The target is RNA 2',3'-cyclic phosphodiesterase from Candidatus Methanofastidiosa: MGEDACGEEEMRSFISMDITSKELLDKIKSFQTNLKNSACPMKVVERENLHLTLKFLGEIGESSYKRIVESLSPSLSEFSSFEVNLKGTGFFPSISDLRVIWIGMGAPEIVYIQKDIDETLKTMGFKEDRKFVPHLTVSRVKSSLNKKSLLNVLDEYKDYEFGSQQITSINFKKSTLTPQGPIYETLKEFKLKSV

The starting design is an 82-residue minibinder: MSEERREAYRELAEAFRYLERSYPGMSPEQRRALRELARRLEAGGSEEEILRLFFRVYDLLEDEMDYFESRLFEAFAYIAEQ

The site on the target spans strands and loops. It offers nonpolar surface at F56, F92, P93 and V100, polar groups at T53, H135 and T137, and many basic side chains, including R12, R99, K127, R130, K131 and R140, along with acidic E59 and D129. The binder meets it with helices 1, 3 and 4 and two loops. All structures and binding effects described here come from computation, and none has been measured. Each trial modifies the parent, the best design so far, and is compared with it. Substitutions carry forward only when a variant becomes the parent.

What happens with L19V and F68N, at two binder residues that rest against the target's F56?

Predicted affinity falls sharply, and the binder has no reliable placement. Valine is shorter than leucine and asparagine is small and polar, so the pair probably strips nonpolar cover from the target's ring.

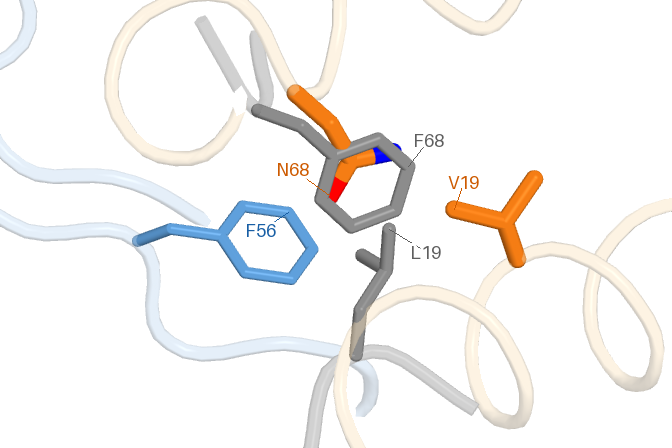
F68N and L19V beside target F56, with old side chains gray, new ones orange and target residues blue. Here and below, any dashes link polar atoms that lie close in one sampled model; some don't hold up in repeat predictions, and the text doesn't count them.

How does the binder fare with F54Y, D59Y and D66G, where the old residues respectively touch target F92, form a salt bridge with R99 and hydrogen-bond to Y184?

It is predicted to bind much worse, and its position is uncertain. Removing two acids beside a basic site may contribute, as may putting flexible glycine in helix 4.

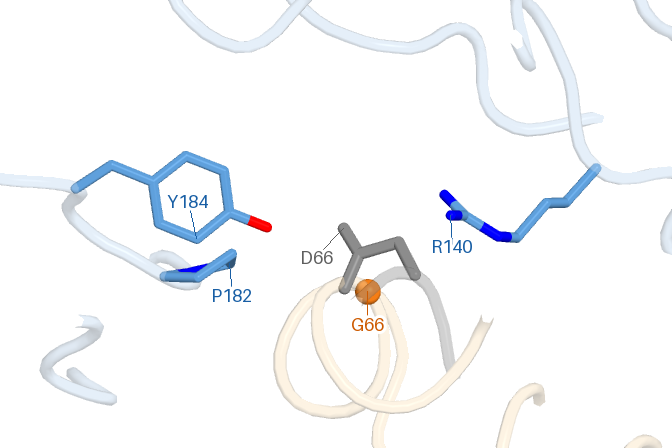
D66G with target R140, P182 and Y184.

What about E69K, R71Y and E74N? In the parent, E69 pairs with target R140, hydrogen-bonds to T137 and touches V100. R71 pairs with target D129, while E74 lies near that same acid and bonds to the backbone of R130 and K131.

The combination is computed to be unfavorable. K69 has no stable partner, Y71 lies against target F56, and N74 hydrogen-bonds to target H135. These new contacts apparently do not repay the lost salt bridges, and the target's R140 may repel the lysine.

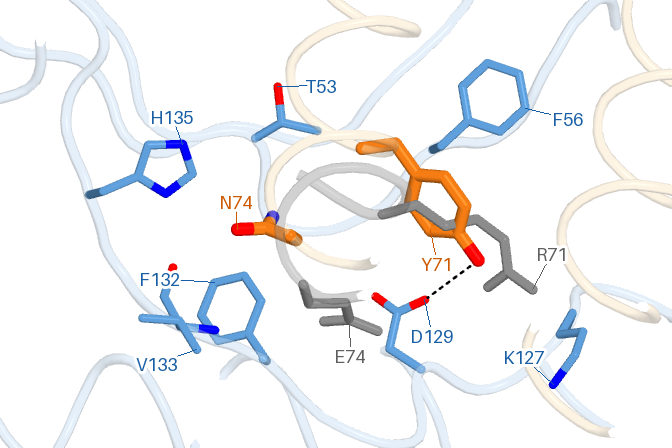
E74N and R71Y amid target F56, K127, D129 and H135.

What follows from F68Q, R71P and L72Y, given that F68 touches target F56, R71 pairs with target D129 and L72 grazes target F92?

A large loss of affinity is expected, with no dependable bound arrangement. Proline lacks the backbone hydrogen-bond donor a helix needs, making it a plausible cause, though the other substitutions may share the blame.

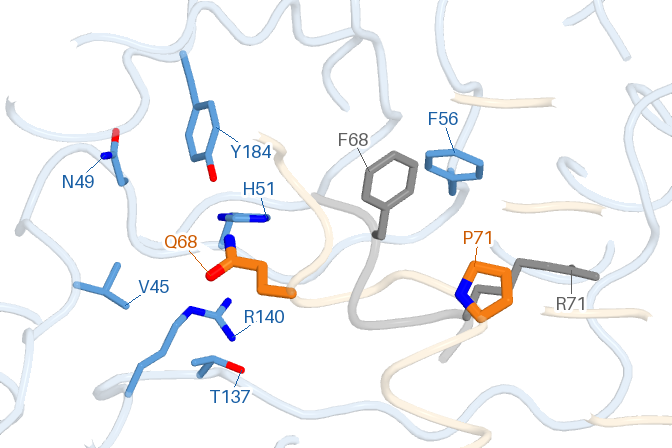
F68Q and R71P laid onto the parent's pose, with target H51, F56, T137 and R140.

What do E64H and Y78M do, replacing a loop residue paired with target R12 and a helix 4 ring lying on target K131?

Predicted affinity falls. The modelled placement is too uncertain to supply new contacts, but a mostly neutral histidine would be a poor stand-in for an acid facing arginine.

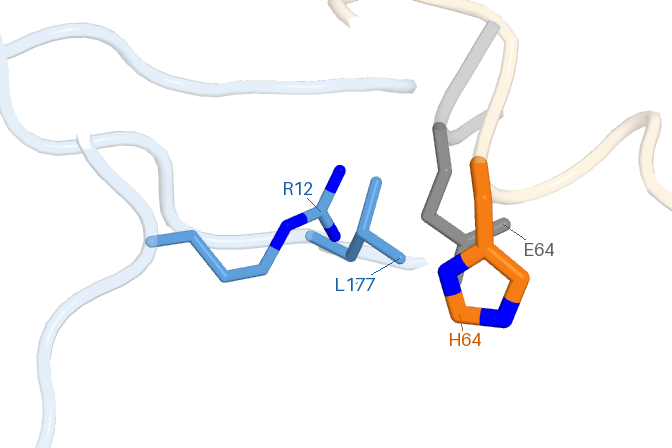
E64H near target R12 and L177.

What if helix 4 takes F73I and F76W? The parent's F73 sits among target F92, W102, V133 and H135, and its F76 touches target F92 and P93.

Predicted affinity is about unchanged, and the parent stays. I73 keeps those neighbors except W102, while W76 adds a hydrogen bond to the backbone of target P93. Binder E64 loses its salt bridge to target R12, so gains and losses may cancel.

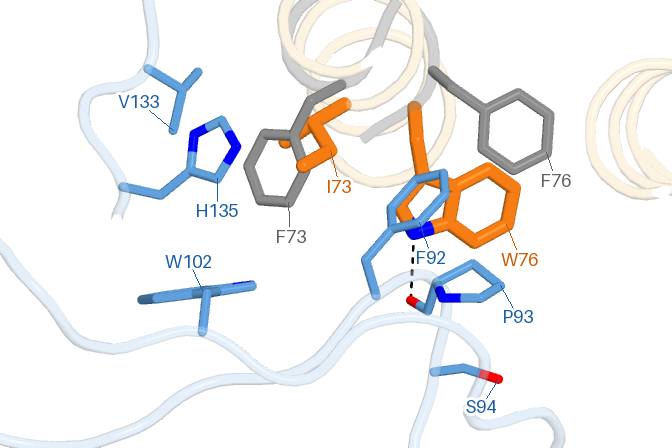
F73I and F76W with target F92, P93, W102, V133 and H135.

How do F76L and Y78L compare with the parent, whose F76 lies on target F92 and P93 and whose Y78 lies on target K131?

They are expected to reduce affinity, and the binder's position becomes unclear. Leucine is still nonpolar, but it may cover less of the target than a broad ring does, particularly against P93.

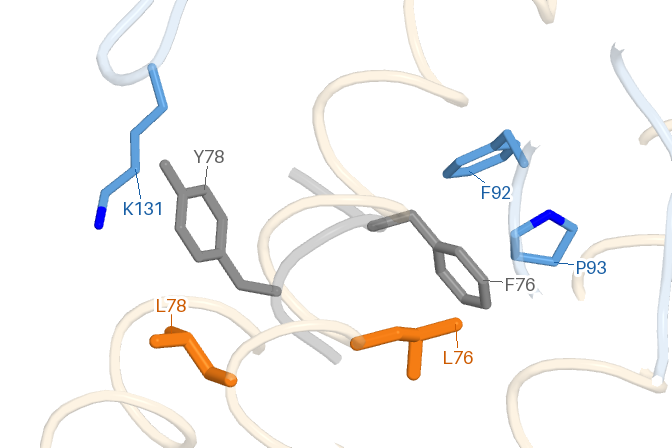
F76L and Y78L laid onto the parent's pose, with target F92, P93 and K131.

What comes of S22H, F54W and E74A? Binder S22 touches target F56 and shares a backbone hydrogen bond with target E59. F54 meets target F92, and E74 bonds to the backbone of target R130 and K131.

Predicted affinity drops steeply, leaving no trustworthy placement. The larger side chains at 22 and 54 may crowd the interface, and alanine cannot make the side-chain hydrogen bonds of glutamate.

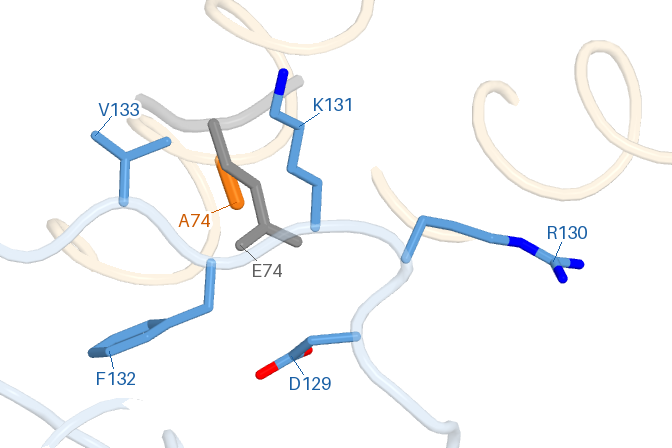
E74A beside target D129, R130, K131 and F132.

And what of M65Q with F73L, where M65 only brushes target R140 and F73 sits among target F92, W102, V133 and H135?

This design is predicted to bind far better and becomes the parent. Q65 settles against target R140, and L73 touches target F92 and H135. Binder E69 and L72 now also press on F92, though binder F54 leaves it. Polar glutamine may suit the arginine, and a smaller residue at 73 may let the helix seat more closely. Size alone is a doubtful explanation, since the isoleucine variant shows no net gain, and neither substitution is tested by itself.

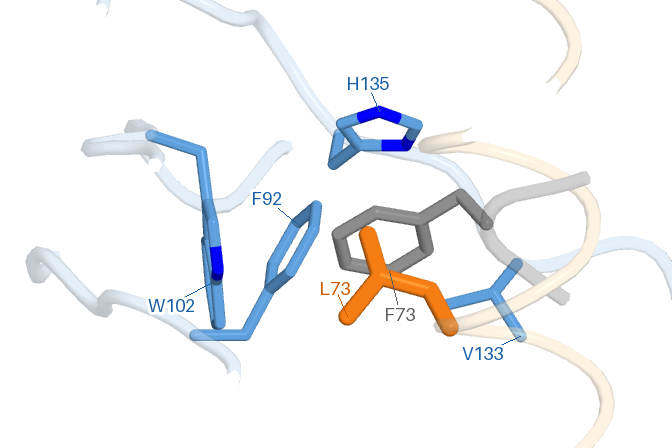
F73L with target F92, W102, V133 and H135.

What happens when helix 1 takes E11N and A15G? In this parent, E11 forms a salt bridge with target K127 and touches target R130, while A15 grazes K127.

The pair is computed to be unfavorable. The binder shifts, N11 makes a backbone hydrogen bond to target K127, and G15 has no lasting contact. Binder Y18 leaves K127, and S22 loses its backbone bond to target E59. Glycine may loosen the helix, though its effect cannot be separated from that of the lost charge.

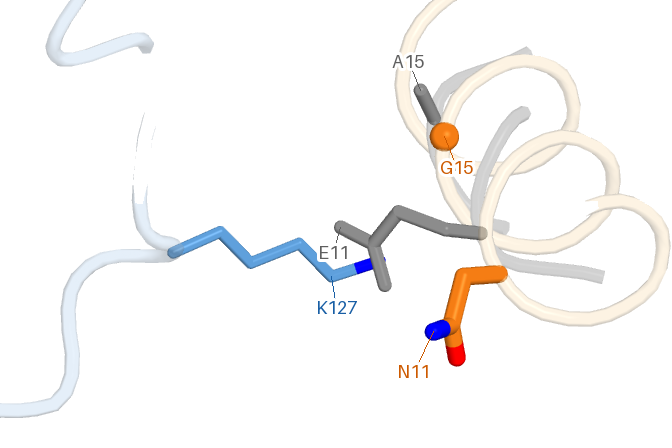
E11N and A15G near target K127, with the parent laid onto the new pose.

What if A15G comes with Y78Q instead, where the old residues lightly touch target K127 and K131, respectively?

Predicted affinity falls here too. G15 still skims K127 and Q78 rests on target R130, but the binder moves and again gives up the Y18 contact and the S22 backbone bond. The shared glycine is a reasonable suspect, as alanine supports a helix much better.

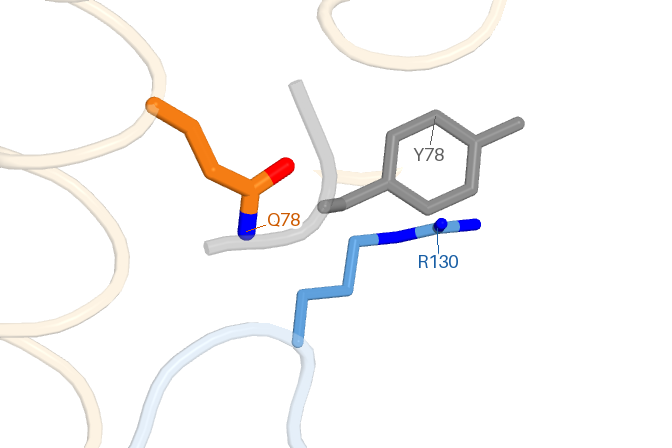
Y78Q by target R130, with the parent laid onto the new pose.

How does the design respond to Y23R and R71Y? The loop residue Y23 lies across target R12, F56, G58 and E59, while R71 now only just reaches target D129.

It is predicted to bind much worse. In a shifted pose, R23 sits close to the like charge of target R12, and Y71 touches target F56. Trading a well-surrounded ring for charge repulsion probably costs more than the new tyrosine returns.

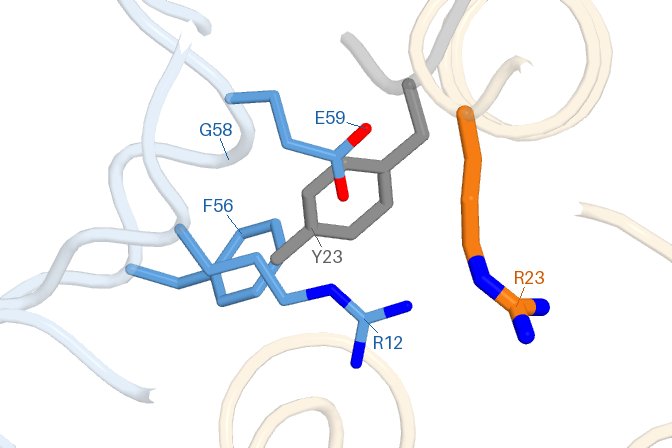
Y23R with target R12, F56, G58 and E59.

What do A15G, E69D and E74Q do together? Binder A15 brushes target K127, and E74 rests on target K131 and F132. E69 touches target F92 and V100 while bonding to T137 and R140.

They are expected to reduce affinity greatly. D69 keeps both polar partners and adds a hydrogen bond to target H135, but no longer lies on F92 or V100. Q74 touches target D129 and K131, and G15 holds no steady contact. This suggests that length matters at 69 as well as charge, although the other substitutions cloud the reading.

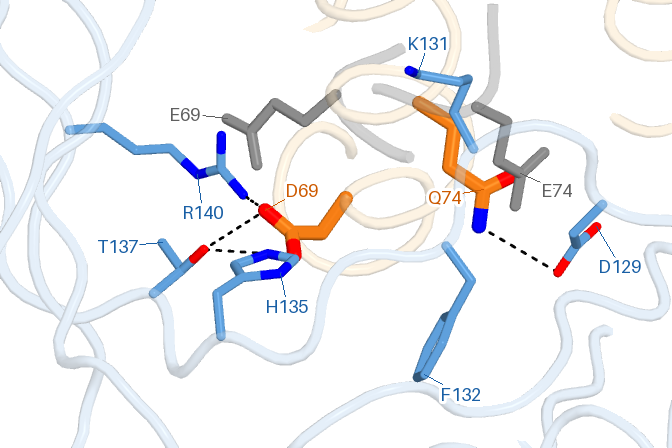
E69D and E74Q with target D129, K131, H135, T137 and R140, the parent laid onto the new pose.

And if E69D and E74Q, replacing those same glutamates, are joined by S70H, at a serine that scarcely reaches target H135?

Predicted affinity again falls a long way. D69 bonds to target T137 and R140 without the nonpolar contacts, H70 hydrogen-bonds to target D129, and Q74 merely skims the target loop from D129 to K131. With A15 intact this time, suspicion falls on the two shared substitutions, though neither is isolated.

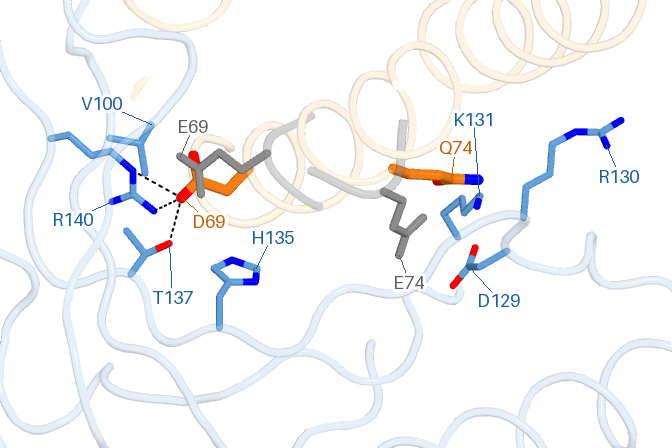
E69D and E74Q among target V100, D129, K131, T137 and R140.

What results from S22T, D59L and E74Q? Binder S22 touches target F56 and bonds to the backbone of E59, D59 pairs with target R99, and E74 lies on target K131 and F132.

The set is computed to be strongly unfavorable, with no reliable pose to inspect. Leucine cannot form the salt bridge, and losing two acids may weaken attraction to this basic surface.

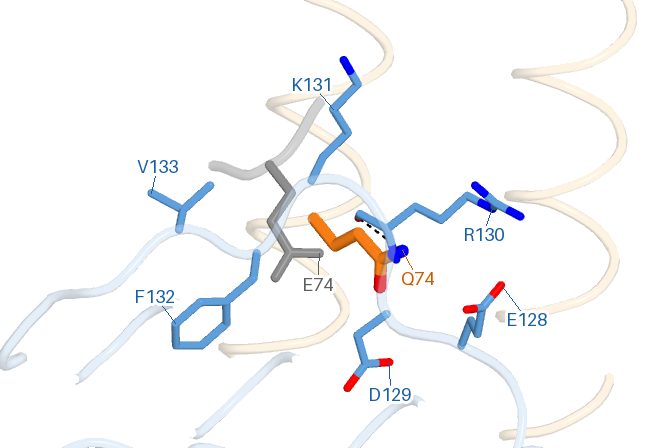
E74Q beside target D129, R130, K131 and F132.

What about E11N, S70H and Y78Q? Binder E11 pairs with target K127 and touches R130, while S70 and Y78 make only glancing contact with target H135 and K131, respectively.

Predicted affinity rises, and this variant becomes the parent. N11 hydrogen-bonds to target R130, H70 nestles against target T53, F56 and H135, and Q78 lies along target K131. Histidine plausibly fills space that serine leaves open, but the credit belongs to the set. Each of these substitutions also appears in an earlier, unfavorable variant, so a poor combination need not condemn all its members.

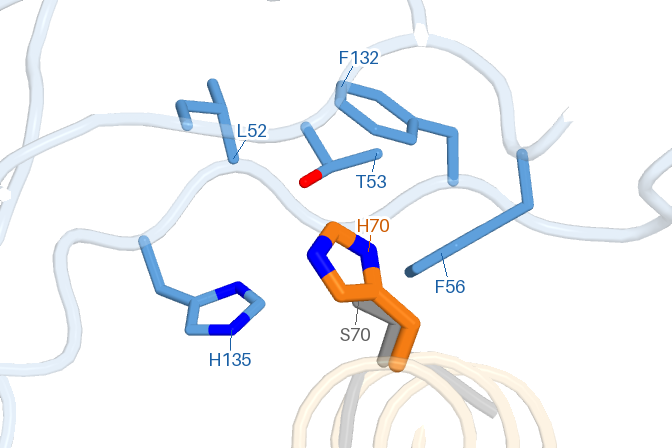
S70H with target T53, F56, F132 and H135.

How do D59N, L72Y and L73K fare? Binder D59 pairs with target R99, both leucines touch target F92, and L73 also meets target V133 and H135.

The variant is predicted to bind far worse. The binder shifts, N59 hardly reaches R99, and Y72 has no stable partner. K73 turns to target K131 and D129, forming a salt bridge with the acid. That bridge apparently cannot replace the nonpolar contacts around F92 and the pairing with R99.

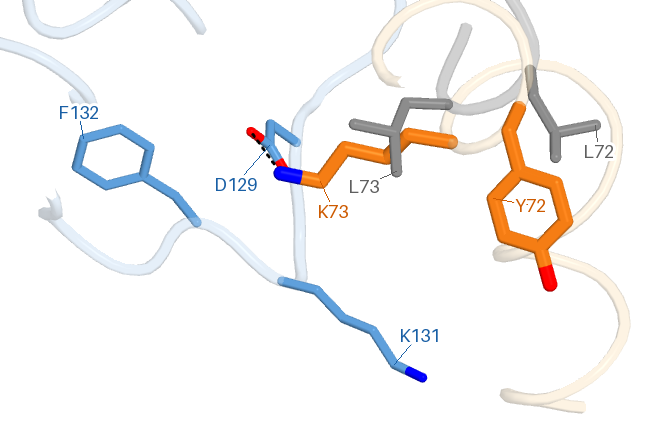
L73K and L72Y with target D129, K131 and F132, the parent laid onto the new pose.

What follows from Y23Q, R71P and L73F? Binder Y23 covers target R12, G58 and E59, R71 pairs with target D129, and L73 sits among target F92, V133 and H135.

Predicted affinity falls sharply. Neither Q23 nor P71 keeps a steady contact, and F73 touches target F92 and P93 in an altered pose. Proline may distort helix 4 while glutamine gives up the loop's ring contacts, so the loss cannot be pinned on phenylalanine.

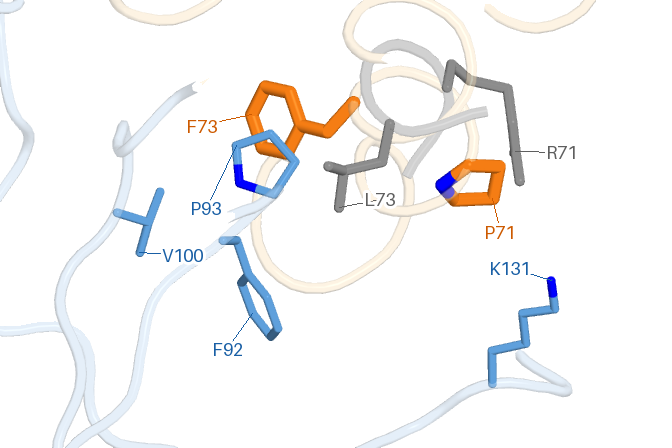
L73F and R71P with target F92, P93, V100 and K131, the parent laid onto the new pose.

The best design overall carries E11N, M65Q, S70H, F73L and Y78Q. It has a confidently modelled interface and is predicted to bind far better than the start.

Its sequence is: MSEERREAYRNLAEAFRYLERSYPGMSPEQRRALRELARRLEAGGSEEEILRLFFRVYDLLEDEQDYFEHRLLEAFAQIAEQ

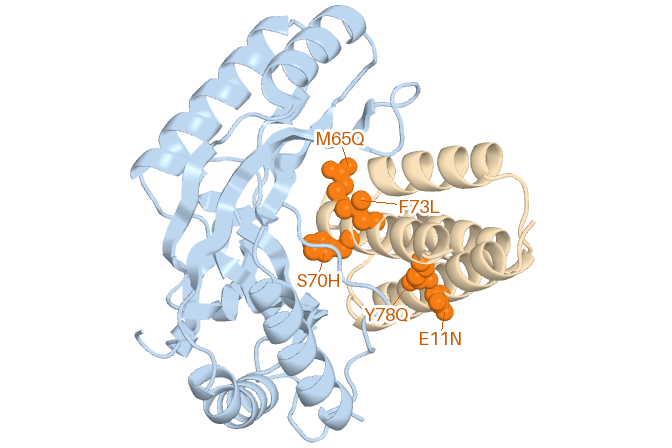
The whole final complex, with the target pale blue, the binder pale orange and side chains that differ from the start as orange spheres.

What, then, does this target want from a binder?

The predictions favor an interface centered on helix 4. Binder E69 has the charge to pair with target R140 and the length to lie on F92 and V100. Leucines at 72 and 73 cover target F92, and an aromatic ring at 76 meets target P93. Histidine at 70 fits among target T53, F56 and H135, while the amides N11, Q65 and Q78 lie against target R130, R140 and K131, respectively.

Around that center, the predictions favor acids at binder 59, 64 and 74, facing target R99, R12 and K131, and arginine at 71 opposite target D129. They also favor keeping binder S22 and Y23 against the target strand at E59. Since every trial changes several residues, these preferences remain inferences. The computed results argue against glycine or proline in the contacting helices, shortening or reversing the charge of E69, placing a positive charge at 23 or 73, and trimming the nonpolar pair L19 and F68.